The problem this site posed was one of mixed chemistry. A helix offered greasy side chains, but lysines and acids were set among them. Beside it ran a strand whose backbone had polar groups to satisfy, and the loops around both carried more positive charge. A binder had to cover the grease, answer the charges and leave few polar groups stranded, all with one small surface.

The target was a bacterial recombinase domain-containing protein, and the binder was a minibinder of 68 residues. Everything that follows, structures and binding effects alike, came out of computation; none of it was measured at the bench.

Target sequence: MKLPYGYVLAGEEIIVHEGKADVVRSIFEYYLVGASLGKIVDMLFAKSIPSPTGNPKWTRAAVDKLLTNKKYIPIVGMKVYLDTQFEKGHRCNVDYDKAGHPRKSTRYQSSSIEME

Starting binder: MKLEDFEIVEAKPIKIDGKLYLLLRLKVPEEIPPQKLEVGDYTVQVYKDGNAIVYPKDNPPNFDFDLQ

Here is the predicted structure of the unmutated complex.
Amino acid sequence: MKLPYGYVLAGEEIIVHEGKADVVRSIFEYYLVGASLGKIVDMLFAKSIPSPTGNPKWTRAAVDKLLTNKKYIPIVGMKVYLDTQFEKGHRCNVDYDKAGHPRKSTRYQSSSIEME
Amino acid sequence: MKLEDFEIVEAKPIKIDGKLYLLLRLKVPEEIPPQKLEVGDYTVQVYKDGNAIVYPKDNPPNFDFDLQ
């Protein structure tokens, strides 16, 4: 079983690594104040914080994956997690898709849900 | 009851008529009463099957989602 960045195995228990949890919190904070994925990568590199695989520099994909991972709710809190998912949707210009909700009755029936 | 009391299986941003929502799928063992939860400035409308729609309190949807 592969543990998410910020969690470590202590004996048979999975616990939070507090130093890495602070890095996780910073990544979410930078994202929510408007930093691009690339800017976050550059900030992590400038602070000499290696990627989860040990590389000196994170990839944008690794930062993006971290921001969507619900396993970080215990570290950042539910509000920050939801704020982040909304911000990602805003940046990606999410459009409608066919998966989602059936509509039985409404005053406004011309729309459908798009899921990514 | 709080959103933190549920296991979130999936979360996806969606856009309906130009407005951004978040679609959550919550793990529920059986049908539950539909309910509204609050997280900061968001309302979370939970449906009986564990699907949920997240939206800002001050900009609610103009329509009912048919998930009941």

In the starting model, the binder's Leu22, Val39 and Tyr42 covered the target helix around Leu82 and Phe86, while its Leu3 and Ile8 sat at Met78. Its Lys15 lay near Tyr96 on the target strand.

We opened with three substitutions together, V9L, I16Q and D66V. The binder's Val9 only grazed target Lys70, Ile16 only grazed Tyr96, and Asp66 lay against Arg103. Benchmarked against the starting design, the V9L + I16Q + D66V variant was predicted to rank higher for binding, and it became the working design. Gln16 now lay along Tyr96 and its side chain hydrogen-bonded to the backbone of Asp97. Val66 lost the contact with Arg103, Leu9 changed little, and the pose shifted. A polar side chain meeting a polar backbone probably helped, though the three were never separated.

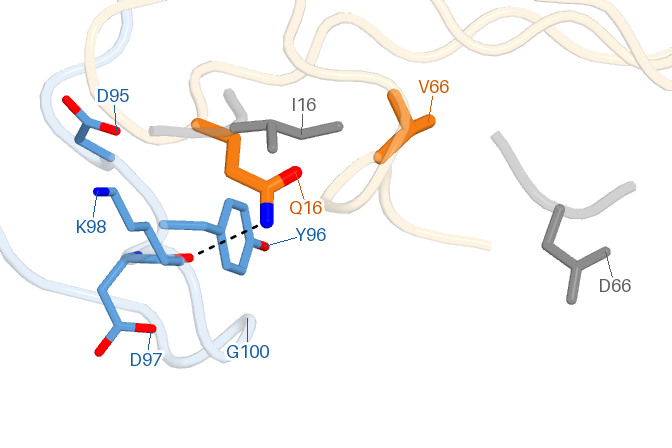
I16Q and D66V beside target residues Tyr96, Asp97 and Lys98, with the old side chains in gray, the new ones in orange and the target's residues in blue. Throughout, dashed lines are the polar contacts of just the one model drawn; the text follows the consensus of the predictions, so the two can differ.

The second round paired L9F with Y42L. Leu9 still only brushed Lys70, whereas Tyr42 touched Lys79, Leu82 and Phe86 and hydrogen-bonded to Asp83. With L9F + Y42L, the binder was expected to bind much less tightly, so the working design stayed. Leu42 kept its greasy contacts but lost Asp83, and Phe9 gained nothing. Losing the tyrosine's polar group is the likelier cause, although L9F came along with it.

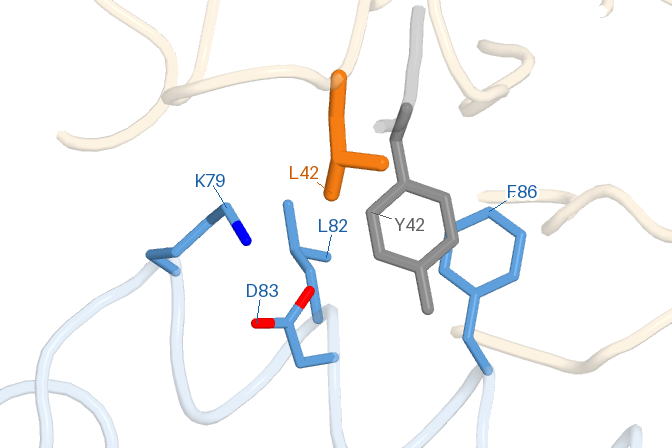
Y42L beside target residues Lys79, Leu82, Asp83 and Phe86.

Next came A11I plus Q16H. The binder's Ala11 just reached target Tyr81, and Gln16 held its place at Tyr96 and Asp97. Binding-wise, the A11I + Q16H variant was predicted to be about unchanged, and the working design was kept. Ile11 settled against Gln85, while His16 had no lasting partner on the target. The larger Ile11 may have made up for what Gln16 gave away, but the pair can't settle that.

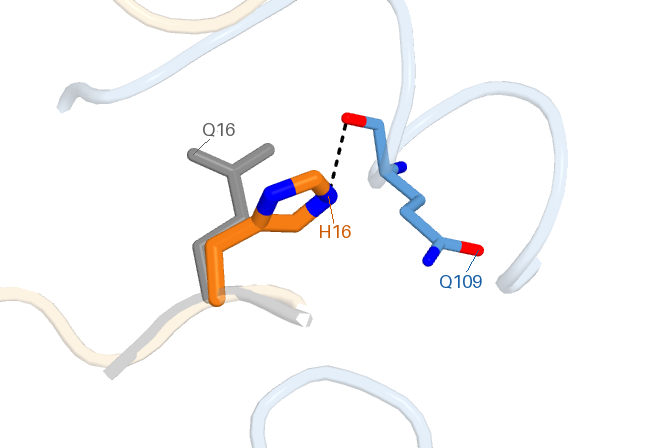
Q16H beside target residue Gln109, with the old binder laid onto the new pose.

Then we turned to the binder's Lys15, with K15P alone. Lys15's side chain hydrogen-bonded to the backbone of target His90 and Cys92 and lay near Asp95, while its own backbone paired with Tyr96. In our computational screen, K15P was predicted to weaken binding severely, and it was not carried forward. Pro15 only grazed Asn93, and all those contacts were gone. Proline has neither the positive charge nor the backbone N-H of lysine, which likely explains the loss.

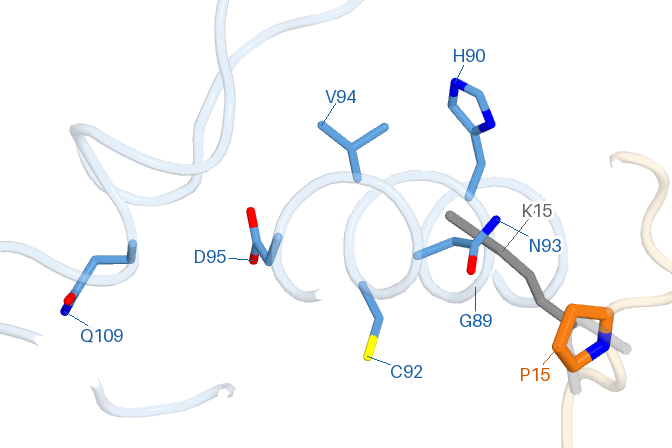
K15P beside target residues His90, Cys92, Asn93 and Asp95.

The following round joined P13Y to L20V. The binder's Pro13 rested on target Gly89, and Leu20 covered Phe86, Gly89 and His90. Benchmarked against the working design, the P13Y + L20V variant was predicted to rank about equally for binding, so nothing was adopted. Tyr13 spread over Lys88, Gly89 and Cys92, and Val20 kept all of Leu20's neighbors. The extra contacts of Tyr13 brought no visible gain, and the contacts don't say why.

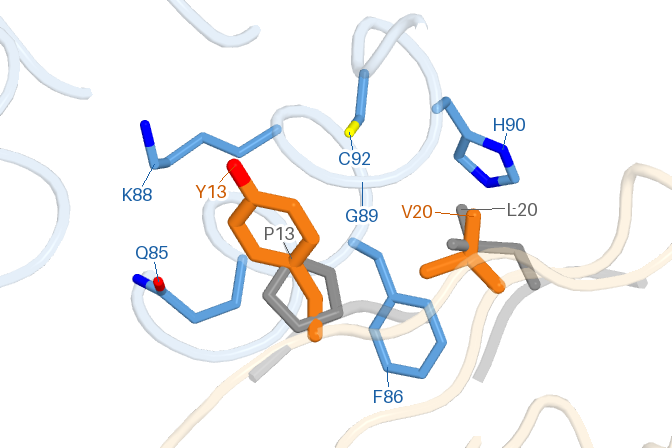
P13Y and L20V beside target residues Phe86, Lys88, Gly89 and His90.

We went back to the binder's Gln16 with a single substitution, Q16T. Gln16 was still touching target Tyr96 and hydrogen-bonding to the backbone of Asp97. With Q16T, the binder was expected to bind less tightly, and the working design stood. Thr16 only skimmed Asp97 and His101, and Tyr42 drew away from Lys79 as the pose moved. Threonine is shorter and probably fell short of the strand. Still, Q16H had lost the same contacts at no clear cost beside A11I, so this can't be the whole story.

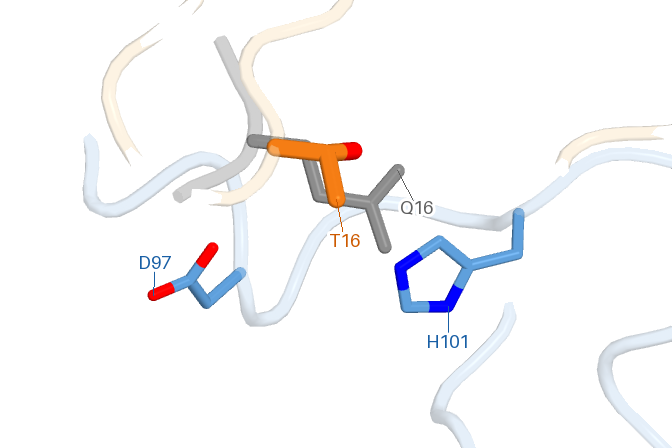
Q16T beside target residues Asp97 and His101, with the old binder laid onto the new pose.

L3A and F65Y were tried together. The binder's Leu3 sat on target Met78, and Phe65 lay against Lys98. Binding-wise, the L3A + F65Y variant was predicted to be badly impaired, and it was dropped. Ala3 hardly reached Met78, Tyr65 lost Lys98, and the pose shifted. Alanine is too small to replace leucine's greasy cover, a plausible reason, but F65Y may share the blame.

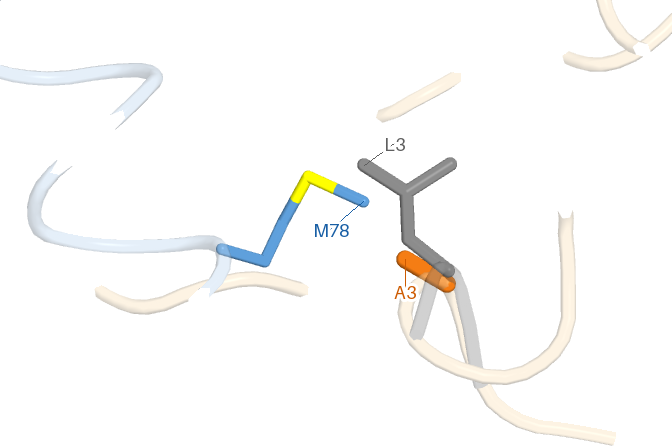
L3A beside target residue Met78, with the old binder laid onto the new pose.

N62K was a test away from the contacts: the binder's Asn62 touched nothing on the target. In our computational screen, N62K was predicted to weaken binding, so Asn62 stayed. Lys62 touched nothing lasting either, though the pose moved. The contacts don't explain this result.

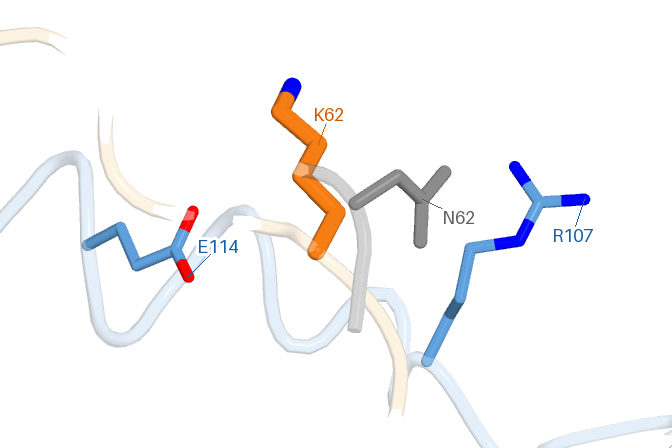
N62K beside target residues Arg107 and Glu114, with the old binder laid onto the new pose.

A triple substitution followed: A11P, K15R and L67F. The binder's Ala11 skimmed target Tyr81, Lys15 held its bonds to His90, Cys92 and Tyr96, and Leu67 leaned on Tyr96. Benchmarked against the working design, the A11P + K15R + L67F variant was predicted to rank lower for binding, and it was set aside. Pro11 covered Tyr81 and Gln85, and Glu7 formed a salt bridge with Lys70. But Arg15 now bonded to the backbone of Gly89 instead and lost its pairing with Tyr96, while Phe67 ended up just grazing Tyr108. The lost strand pairing may have outweighed the gains; three changes at once leave that open.

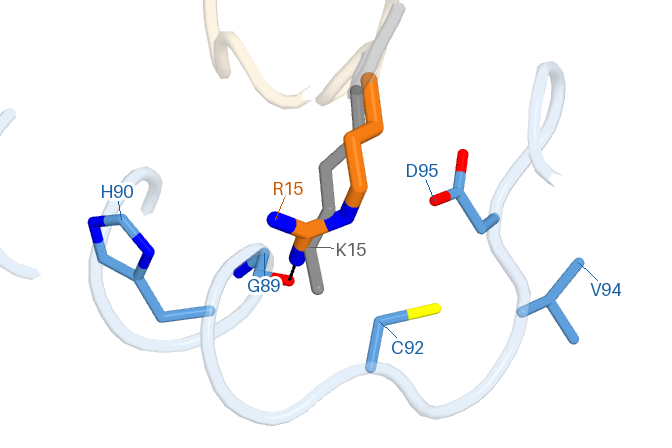
K15R beside target residues Gly89, His90, Cys92 and Asp95, with the old binder laid onto the new pose.

Q16W came with F65Q. The binder's Gln16 still served target Tyr96 and Asp97, and Phe65 still covered Lys98. With Q16W + F65Q, the binder was expected to bind less tightly, and the working design held. Neither Trp16 nor Gln65 found a lasting partner. Tryptophan's bulk may not have fitted where glutamine lay, but the two substitutions can't be told apart.

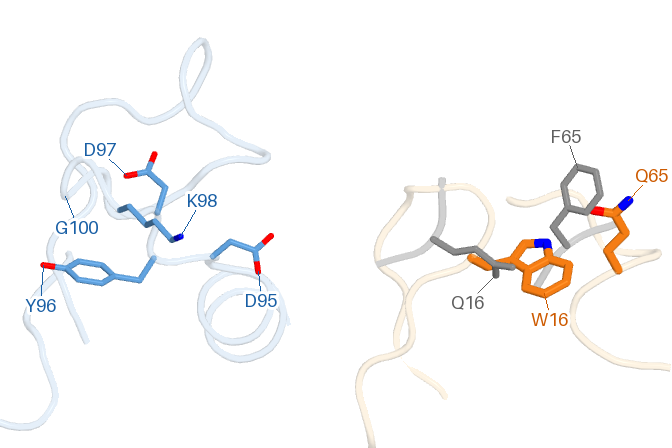
Q16W and F65Q beside target residues Tyr96, Asp97 and Lys98.

At the loop near the helix we tried G40R plus D41Q. The binder's Gly40 and Asp41 both came only lightly near target Lys79. Binding-wise, the G40R + D41Q variant was predicted to be impaired, and neither substitution was kept. Arg40 pressed against Lys79, Gln41 hydrogen-bonded to Asp83, and Tyr42 lost its touch on Lys79. Putting a positive arginine beside a lysine, while removing a negative aspartate, probably cost more than the new bond returned.

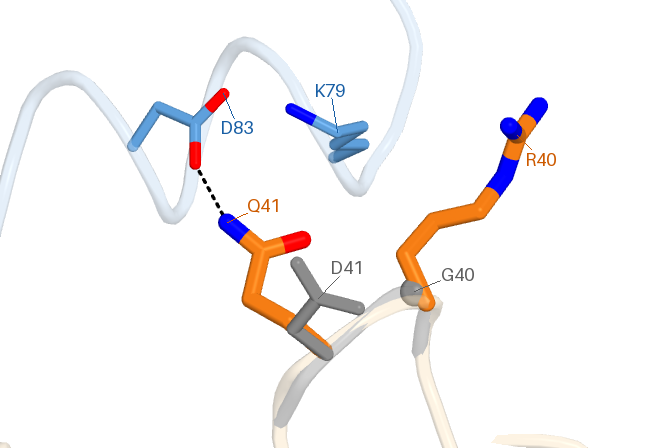
G40R and D41Q beside target residues Lys79 and Asp83, with the old binder laid onto the new pose.

L20V returned, this time alone. The binder's Leu20 was lying over target Phe86, Gly89 and His90. In our computational screen, L20V was predicted to strengthen binding, and it joined the working design. Val20 kept the same three neighbors, and the backbone of Ile8 gained a hydrogen bond to Lys70. The smaller valine may simply fit better here. If so, P13Y may have been cancelling that benefit earlier.

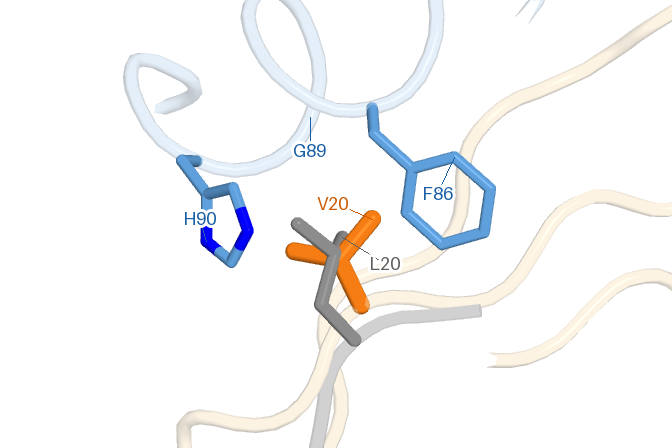
L20V beside target residues Phe86, Gly89 and His90.

On this new background we combined I8D, A11I and Q16H. The binder's Ile8 covered target Met78 and Lys70, with its backbone bonded to Lys70; Ala11 grazed Tyr81; Gln16 held Tyr96 and Asp97. Benchmarked against the working design, the I8D + A11I + Q16H variant was predicted to rank far lower for binding, and it was rejected. Asp8 lost every contact, His16 merely grazed Tyr96, and Ile11 covered Tyr81 and Gln85. A11I and Q16H had been about neutral as a pair, so suspicion falls on I8D, which put a charge where a greasy residue had met Met78.

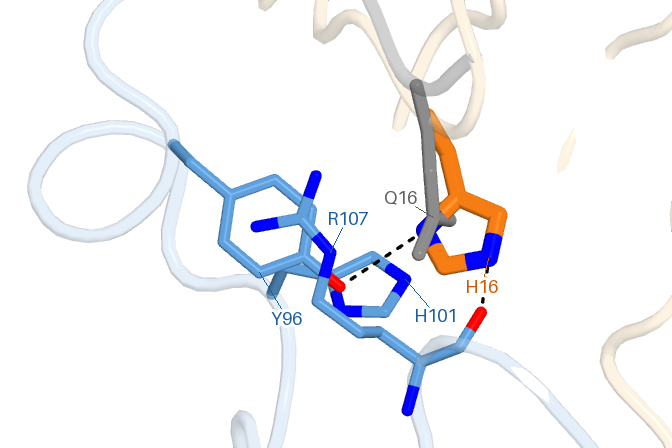
Q16H beside target residues Tyr96, His101 and Arg107, with the old binder laid onto the new pose.

K15L tested the binder's Lys15 again, still bonded to the backbone of target His90 and Cys92, close to Asp95 and paired with Tyr96. With K15L, the binder was expected to bind much less tightly, and Lys15 stayed. Leu15 touched only Asn93, and Gln16 lost its contacts as the pose shifted. Leucine is greasy and uncharged, so it could not replace lysine's polar bonds.

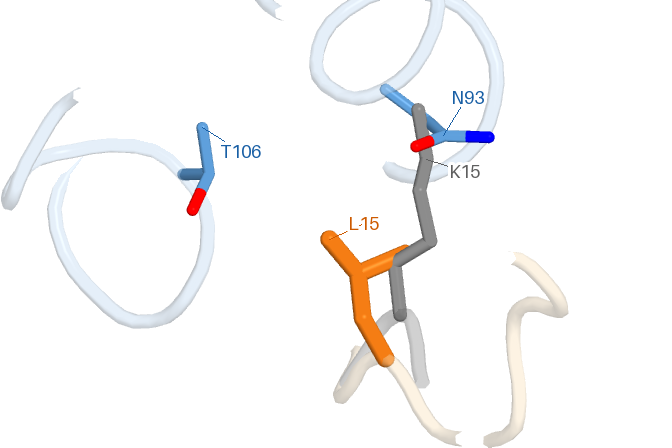
K15L beside target residues Asn93 and Thr106, with the old binder laid onto the new pose.

K15R then asked whether another positive side chain would do in the same place, with the same bonds at stake. Binding-wise, the K15R variant was predicted to be impaired, so lysine remained. Yet Arg15 kept the bonds to His90 and Cys92 and the pairing with Tyr96, and even formed a salt bridge with Asp95. The contacts don't account for the drop; arginine's greater bulk is only a possibility.

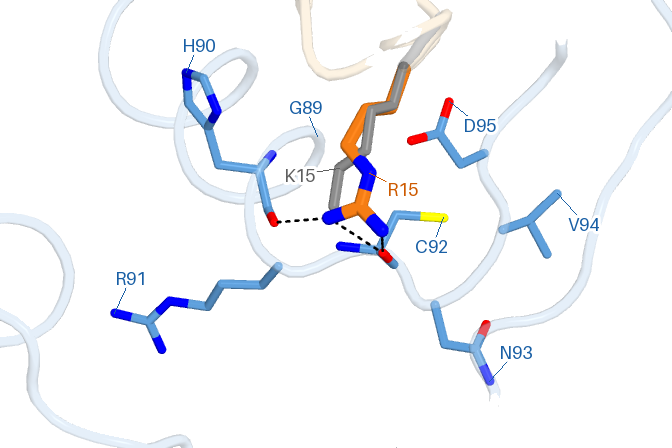
K15R beside target residues His90, Cys92, Asp95 and Tyr96's neighbor Val94.

D17M was joined with V39Y. The binder's Asp17 paired through its backbone with target Asp95 and Tyr96, but its negative side chain sat close to that of Asp95; Val39 covered Met78, Lys79 and Leu82. In our computational screen, D17M + V39Y was predicted to strengthen binding, and both entered the working design. Met17 kept the backbone bonds and reached Asp97 and Lys98, while Tyr39 kept its neighbors and added a side-chain hydrogen bond to the backbone of Lys79. A few contacts made by Glu4, Ile8 and Tyr42 were lost. Relief from the like charges probably helped, but Tyr39 may deserve as much credit.

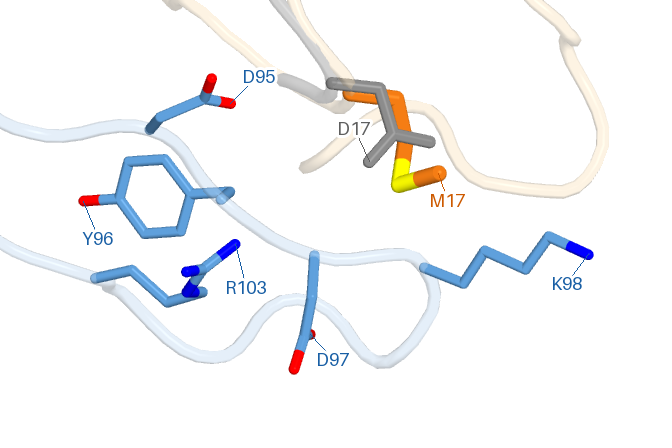
D17M beside target residues Asp95, Tyr96, Asp97 and Lys98.

That left the best design of the run, carrying V9L, I16Q, D17M, L20V, V39Y and D66V, and predicted to bind far better than the start.

Best design: MKLEDFEILEAKPIKQMGKVYLLLRLKVPEEIPPQKLEYGDYTVQVYKDGNAIVYPKDNPPNFDFVLQ

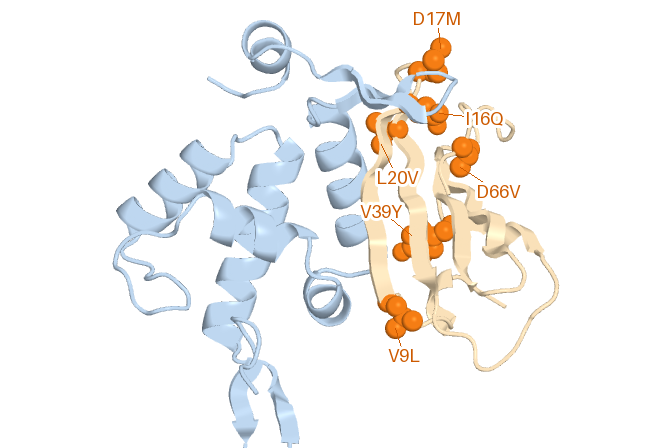
The whole final complex, with the target in pale blue, the binder in pale orange and the side chains that differ from the start as orange spheres.

So what does this target want, as far as the predictions go? At the strand, they favor lysine at binder position 15 most clearly: proline, leucine and arginine each lost when tried alone. They favor glutamine at 16, where threonine lost alone, though histidine once passed without harm beside A11I. At 17, an uncharged side chain such as methionine looks better than an acid facing Asp95.

Over the helix, the predictions favor greasy residues at 3 and 8 to cover Met78, a compact valine at 20, and tyrosines at 39 and 42 that cover grease while bonding to polar groups. Only the valine was tested alone; the others rest on combined substitutions. Phe65 is worth keeping too, with the same doubt.

What to avoid, on this evidence, is a charge buried against Met78, added positive charge beside Lys79, and anything at 15 that gives up the strand pairing. Asn62 is a reminder that a residue without contacts can still matter in the model, for reasons the contacts don't show.